# Side-chain replacements in a nanobody designed against gacQ

The target was Rho GTPase-activating protein gacQ from Dictyostelium discoideum.

Target sequence: GSLPFLFEEELPTILVQTIDYLQLFGLQTPGIFRENGSLASIQSYRSLYDNDKPVNFPPHEAHVVASLLKAYLRELKVPLCTFEHYDMFIACESIADEKVKVELLKKVIAHLPPFNRKVMKYIFSFLQKVVENSNVNKMTPDALSIVFLPTILRPQANTDLEILQFTVEDSKSTKTLMSSILLNYDEIF

Starting nanobody, numbered sequentially along the chain: EVQLVESGGGLVQPGGSLRLSCAASGFNFESSYAIHWVRRAPGKGEELVARIYPYAGSTYYADSVKGRFTISADISKNTAYLQMNSLRVEDTAVYYCARGYDQMHGDSTYSLFDHWGQGTLVTVSS

A model of the two together, with the target as the first chain:
Amino acid sequence: GSLPFLFEEELPTILVQTIDYLQLFGLQTPGIFRENGSLASIQSYRSLYDNDKPVNFPPHEAHVVASLLKAYLRELKVPLCTFEHYDMFIACESIADEKVKVELLKKVIAHLPPFNRKVMKYIFSFLQKVVENSNVNKMTPDALSIVFLPTILRPQANTDLEILQFTVEDSKSTKTLMSSILLNYDEIF
Amino acid sequence: EVQLVESGGGLVQPGGSLRLSCAASGFNFESSYAIHWVRRAPGKGEELVARIYPYAGSTYYADSVKGRFTISADISKNTAYLQMNSLRVEDTAVYYCARGYDQMHGDSTYSLFDHWGQGTLVTVSS
Repeated sequence: GSLPFLFEEELPTILVQTIDYLQLFGLQTPGIFRENGSLASIQSYRSLYDNDKPVNFPPHEAHVVASLLKAYLRELKVPLCTFEHYDMFIACESIADEKVKVELLKKVIAHLPPFNRKVMKYIFSFLQKVVENSNVNKMTPDALSIVFLPTILRPQANTDLEILQFTVEDSKSTKTLMSSILLNYDEIF
Repeated sequence: EVQLVESGGGLVQPGGSLRLSCAASGFNFESSYAIHWVRRAPGKGEELVARIYPYAGSTYYADSVKGRFTISADISKNTAYLQMNSLRVEDTAVYYCARGYDQMHGDSTYSLFDHWGQGTLVTVSS
């Protein structure tokens, strides 16, 4: 008989380890994903992951681990949402009817490469838990959209400075996309 | 609507002190936002002076003001303050209160602002 189907690619180790940590120690941390951890600590952990060394996060490092997760996503050469689909995501933002917007978001996400969609599903499942704890961690869907969306959705740009130069105005123009995905997770994924 | 209203600026001699206030409305200081003091000297660009995350009390100061300026927040009054001591002529600027957050990108930290006040003028001269 035929062999079973091949397994999909496994989720990156850094993604699983940071999210596991944050589910245990980060959900109650005020300002998670908005406050930065120590840059020196973040760079130290990045070096360990880059060299395939074991990483063990001590307790009380939630801001460092959250910053590391954001850095990982931001530094992907092709963002999680891809450059190819950027304009389609932005077009979803301009749709006033929430039901129509969610339908289009579902279609755009379904057209992402399968591995990218798998990673998005995993991350947004976790981010729902962050939002569920917003009374303690203070990270509403809108606050999370501002700090997290730029790590996964960006236009093709030539320099890091060009990316940063669009920050406040772009954040205002895309402020509902993550909220719409988070609030309609089950329908979209 | 989110509003930030600065007050407390004025004319002061070198070595003197001023306390700036930033009264916020339209959002709560128990949120995840930071409050920043940014200054613009005549003919110059913007300089981040200090920043506070009011809910946690964590602070940042530019090297140019460390030890002389203190940022604080009163959550119950939804108001942030900048206590400026040992003022110098170089501190002359329009001081703005801004809401936002700090973001790391590569090896650099940048401040991102989504709302600004009107500014208050501080003049330090003999």

All structures and outcomes described here were computed, and none was tested by experiment.

1. Gln103Phe, in CDR3 of the nanobody, scored below the starting design. Neither sequence could be placed reliably on the target, so no contacts explained why the aromatic ring fared worse than the amide. The starting design remained the parent sequence, the best so far and the basis for the next variant.

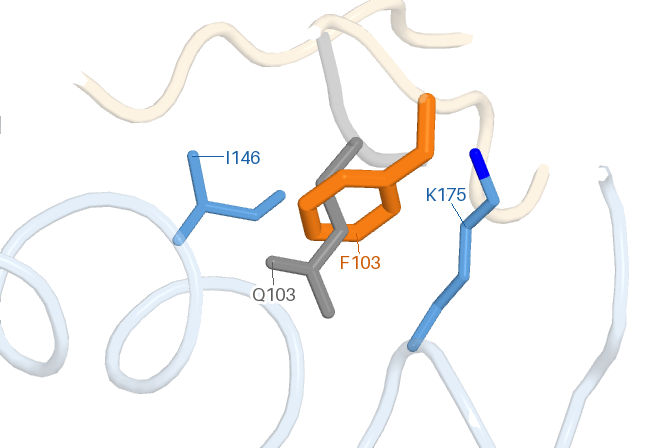
Gln103Phe with target Ile146 and Lys175, the parent overlaid on the new pose, showing the old side chain in gray, the new one in orange and target residues in blue. The close-ups each come from a single predicted structure, whose polar contacts are dashed; the text follows the consensus of the predictions, so the two can differ.

2. Ser31Asp, in CDR1, was predicted to impair binding. The replacement added a negative charge, but the binding geometry stayed uncertain and offered no structural explanation. Ser31 was retained.

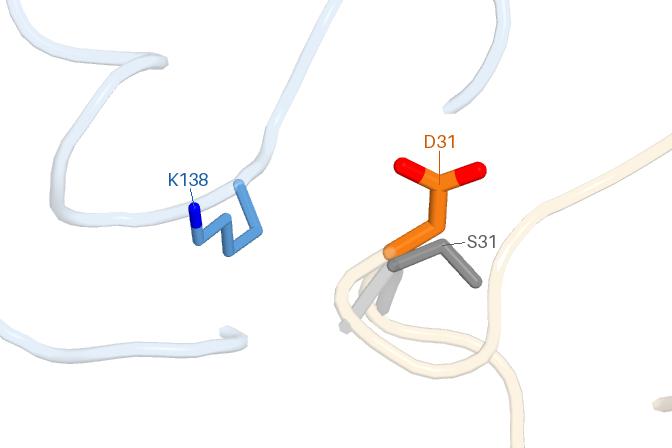
Ser31Asp with target Lys138.

3. Gln103Glu was predicted to stabilize the complex. Whereas the parent sequence had no dependable placement, this variant docked with its CDR3 glutamate forming salt bridges to Lys70 and Arg74 on a target helix. Glutamine and glutamate are almost the same size, so the gain probably came from setting a negative charge against two positive ones. This variant became the parent sequence.

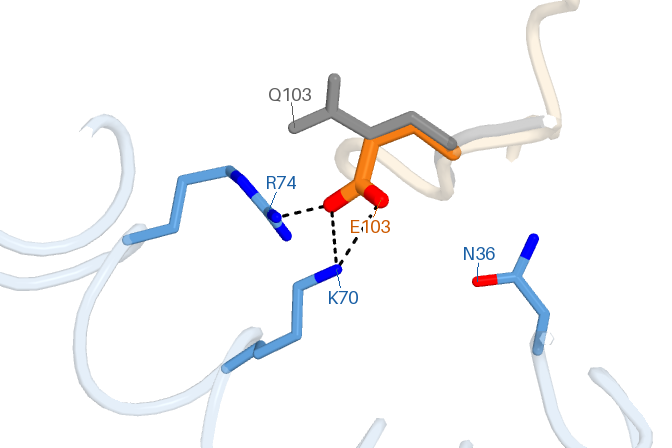
Gln103Glu with target Asn36, Lys70 and Arg74.

4. Ser32Asp, in CDR1, had a strongly negative predicted effect. The serine had hydrogen-bonded to target Arg34 and rested against both Arg34 and Lys138; with aspartate, the nanobody no longer had a well-defined position. An acid might seem suited to these basic loop residues, but the site may require a small, neutral hydroxyl group. Ser32 was kept.

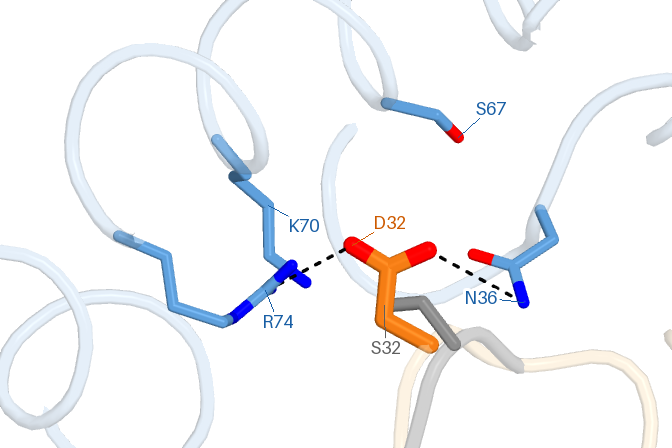
Ser32Asp with target Asn36, Ser67, Lys70 and Arg74, the parent overlaid on the new pose.

5. Glu30Ser, also in CDR1, was expected to hurt binding severely. Glutamate had formed a salt bridge with target Lys138, and the variant yielded no reliable complex. Serine has neither the charge nor the reach for that pairing, which plausibly accounted for the loss. The parent sequence was unchanged.

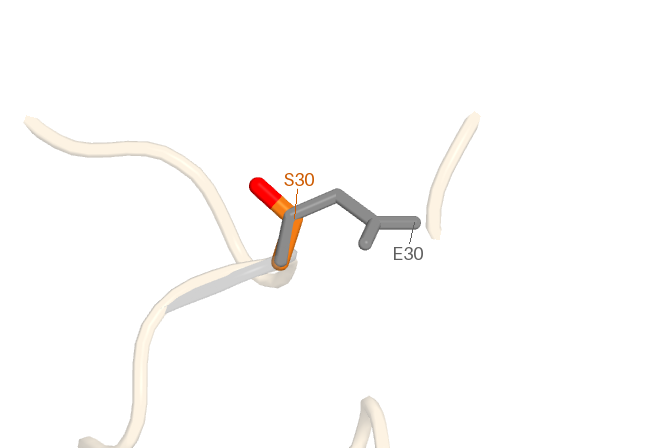
Glu30Ser, the parent overlaid on the new pose, with no target residue near enough to be drawn.

6. Tyr53Phe, in CDR2, scored far below the parent sequence. The tyrosine had lain against target Arg34 and Glu35 and made a hydrogen bond to the Arg34 backbone. Phenylalanine keeps the ring and lacks only the hydroxyl, yet the docking became uncertain, suggesting that this polar group helped to position CDR2 on the target loop. Tyr53 stayed.

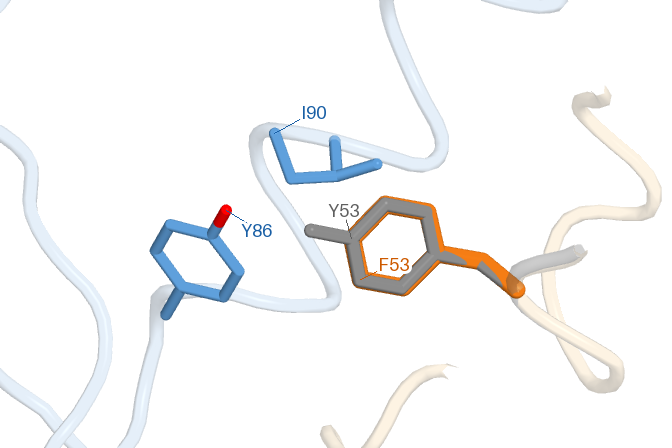
Tyr53Phe with target Tyr86 and Ile90, the parent overlaid on the new pose.

7. Ala56Ser + Met104Leu was predicted to improve binding. In CDR2, alanine had only grazed target Glu35, whereas serine supplied a hydroxyl and hydrogen-bonded to it. In CDR3, leucine preserved the methionine's contacts with target Asn36 and Leu39 and its backbone hydrogen bond to Arg74, but no longer reached Ile42. Elsewhere, target Ile146 lost its contact with nanobody Tyr33 and the hydrogen bond between its backbone and nanobody Tyr101. The new bond to Glu35 was a possible source of the gain, but neither replacement was tried alone, so neither could be given the credit. Both were carried forward.

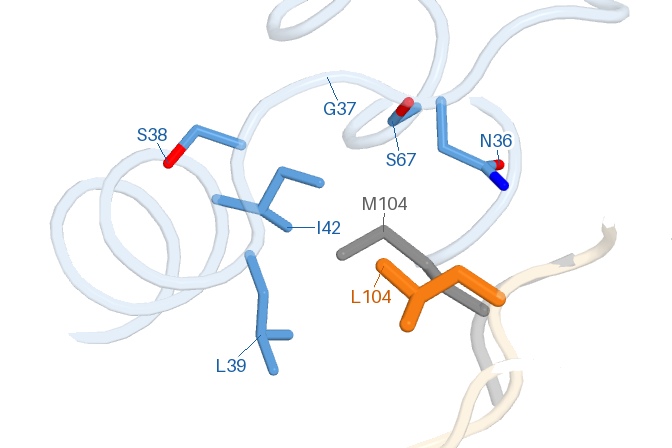
Met104Leu with target Asn36, Gly37, Ser38, Leu39, Ile42 and Ser67.

8. Glu103Gln, which restored the original residue in the new parent sequence, was predicted to destabilize the complex. The salt bridges to target Lys70 and Arg74 gave way to glancing contacts with Asn36, Arg74, Pro150 and Leu164. Nanobody Ser32 also lost its hydrogen bonds to target Arg34, and Tyr53 its packing there. New hydrogen bonds from nanobody Tyr55 and Tyr101 to the target backbone apparently did not compensate. The result supported a role for the negative charge, and Glu103 was retained.

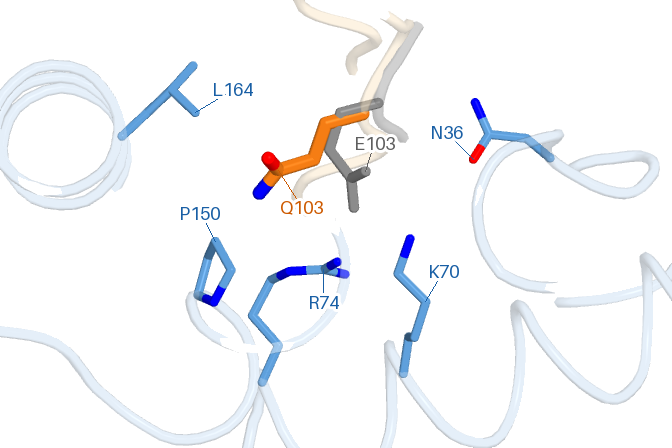
Glu103Gln with target Asn36, Lys70, Arg74, Pro150 and Leu164.

9. For Tyr55Trp, in CDR2, the predicted effect was strongly negative. Tyrosine had nestled among the target loop residues Pro30, Gly31, Glu35 and Lys138, with a hydrogen bond to Glu35. Tryptophan gave no trustworthy arrangement, perhaps because its fused rings were too bulky to fit while maintaining that bond. The replacement was discarded.

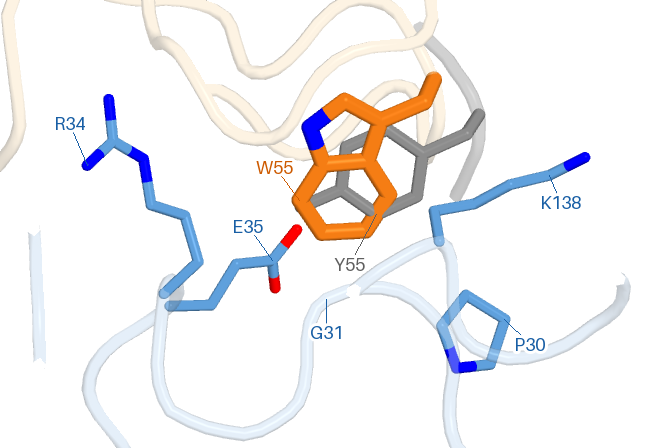
Tyr55Trp with target Pro30, Gly31, Arg34, Glu35 and Lys138.

10. His105Lys, in CDR3, scored about level with the parent sequence. Like histidine, lysine lay against target Arg74, although it brought a positive charge close to that of the arginine. Nanobody Glu30 gained a salt bridge to target Lys138 that the current parent's model lacked, and framework residues Glu46 and Leu48 met target Val168 and Phe166, respectively. Meanwhile, nanobody Leu104 lost contact with target Leu39. The gains and penalties may have cancelled, and histidine was kept.

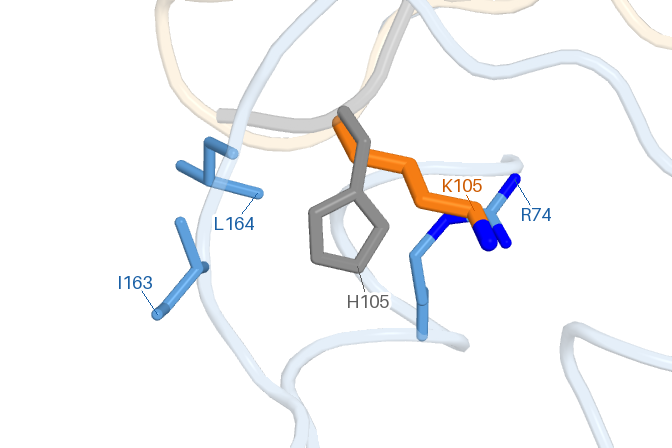
His105Lys with target Arg74, Ile163 and Leu164.

11. Leu104Phe was predicted to impair binding greatly. Leucine had fitted against target Asn36 and Leu39 while its backbone hydrogen-bonded to Arg74, but the phenylalanine variant could not be docked with confidence. Since both methionine and leucine had been accommodated, this site probably suited an aliphatic chain better than a broad, rigid ring. Leu104 remained.

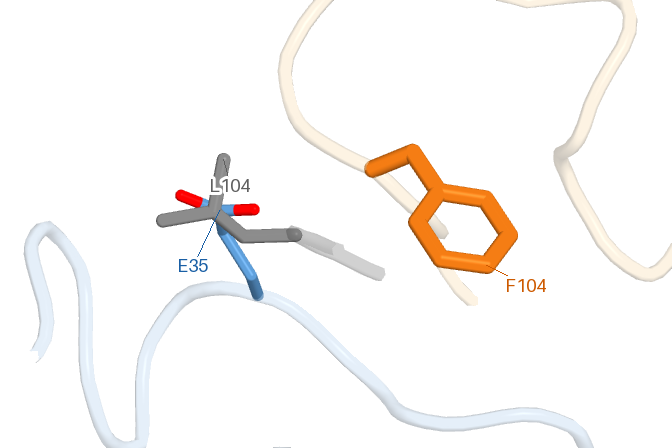
Leu104Phe with target Glu35, the parent overlaid on the new pose.

12. Tyr55His had an essentially neutral predicted effect. Histidine kept the contacts with target Pro30 and Gly31 and the hydrogen bond to Glu35, but gave up the packing against Glu35 and Lys138. Changes elsewhere ran both ways: for example, nanobody Glu30 gained its salt bridge to target Lys138, while the backbone of nanobody Ser32 lost a hydrogen bond to target Arg34. Set beside the tryptophan result, this suggested that a single ring able to donate a hydrogen bond was sufficient. The parent sequence kept Tyr55.

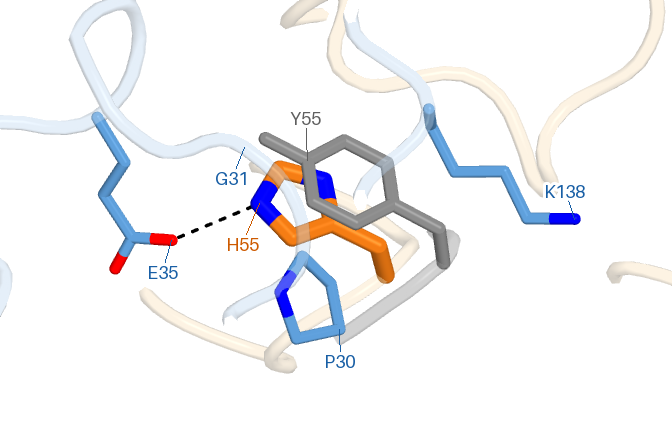
Tyr55His with target Pro30, Gly31, Glu35 and Lys138.

13. His105Tyr had a strongly positive predicted effect. Histidine had packed only against target Arg74, whereas tyrosine spanned Arg74 and Leu164, both in helices. A phenol ring can lie along an arginine without charge repulsion and also cover a hydrophobic side chain, which may explain its advantage over histidine and lysine. In CDR1, Glu30 gained the salt bridge to target Lys138 and Tyr33 regained contact with target Ile146, although Ser32 lost its side-chain hydrogen bond to target Arg34. This variant became the parent sequence.

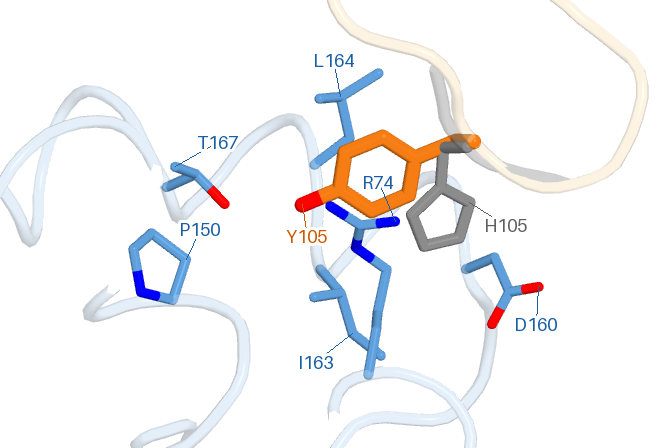
His105Tyr with target Arg74, Pro150, Asp160, Ile163, Leu164 and Thr167.

14. Ser32Glu was predicted to destabilize the complex severely. Serine had sat against target Arg34 and Lys138, hydrogen-bonding through its backbone to Arg34 and through its hydroxyl to the Lys138 backbone. Glutamate instead lay near target Asp142, an acid beside an acid. Although nanobody Ser31 and Tyr55 picked up contacts with target Arg34, nanobody Arg99 came close to the similarly charged target Lys175. In CDR3, Tyr101 also lost its packing against target Arg34 and Val147, and Tyr105 against target Leu164. As with aspartate, a larger, negative side chain appeared unable to take the place of serine, which was retained.

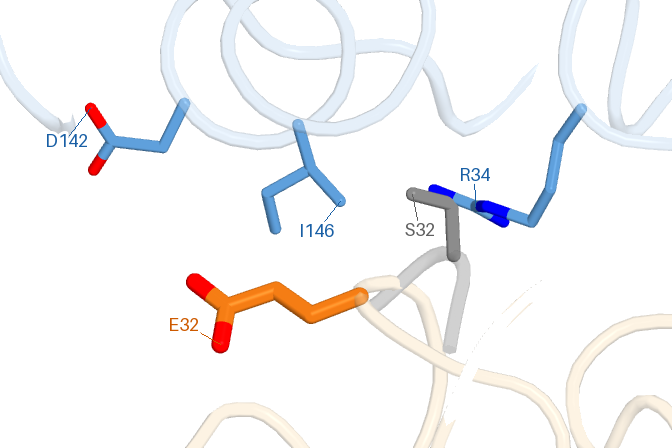
Ser32Glu with target Arg34, Asp142 and Ile146, the parent overlaid on the new pose.

The best design overall was variant 13, which carried Ala56Ser + Gln103Glu + Met104Leu + His105Tyr. It scored far above the starting design, and its interface was predicted with moderate confidence.

Final sequence: EVQLVESGGGLVQPGGSLRLSCAASGFNFESSYAIHWVRRAPGKGEELVARIYPYSGSTYYADSVKGRFTISADISKNTAYLQMNSLRVEDTAVYYCARGYDELYGDSTYSLFDHWGQGTLVTVSS

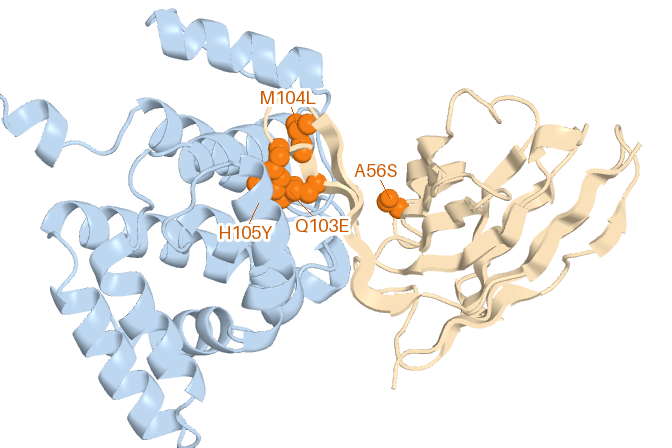
The whole final complex, with the target in pale blue, the nanobody in pale orange and the side chains that differ from the start as orange spheres.

Against gacQ, the predictions favored a CDR3 with glutamate at position 103 to pair with target Lys70 and Arg74, an aliphatic residue at 104 beside target Asn36 and Leu39, and tyrosine at 105 across target Arg74 and Leu164. Nanobody Tyr33, Tyr101, Tyr110 and Leu112 together covered the hydrophobic target residues Ile146, Val147 and Leu164, although these nanobody positions were never varied.

At the target loops bearing Arg34, Glu35 and Lys138, the predictions favored a nanobody with glutamate at 30, a small neutral serine at 32, tyrosine at 53, and tyrosine or histidine at 55. Serine at 56 was supported only jointly with leucine at 104. The replacements to avoid, all expected to hurt binding, were acids at 32, neutral residues in place of Glu30 or Glu103, phenylalanine at 53 or 104, tryptophan at 55 and, on less certain structural evidence, aspartate at 31.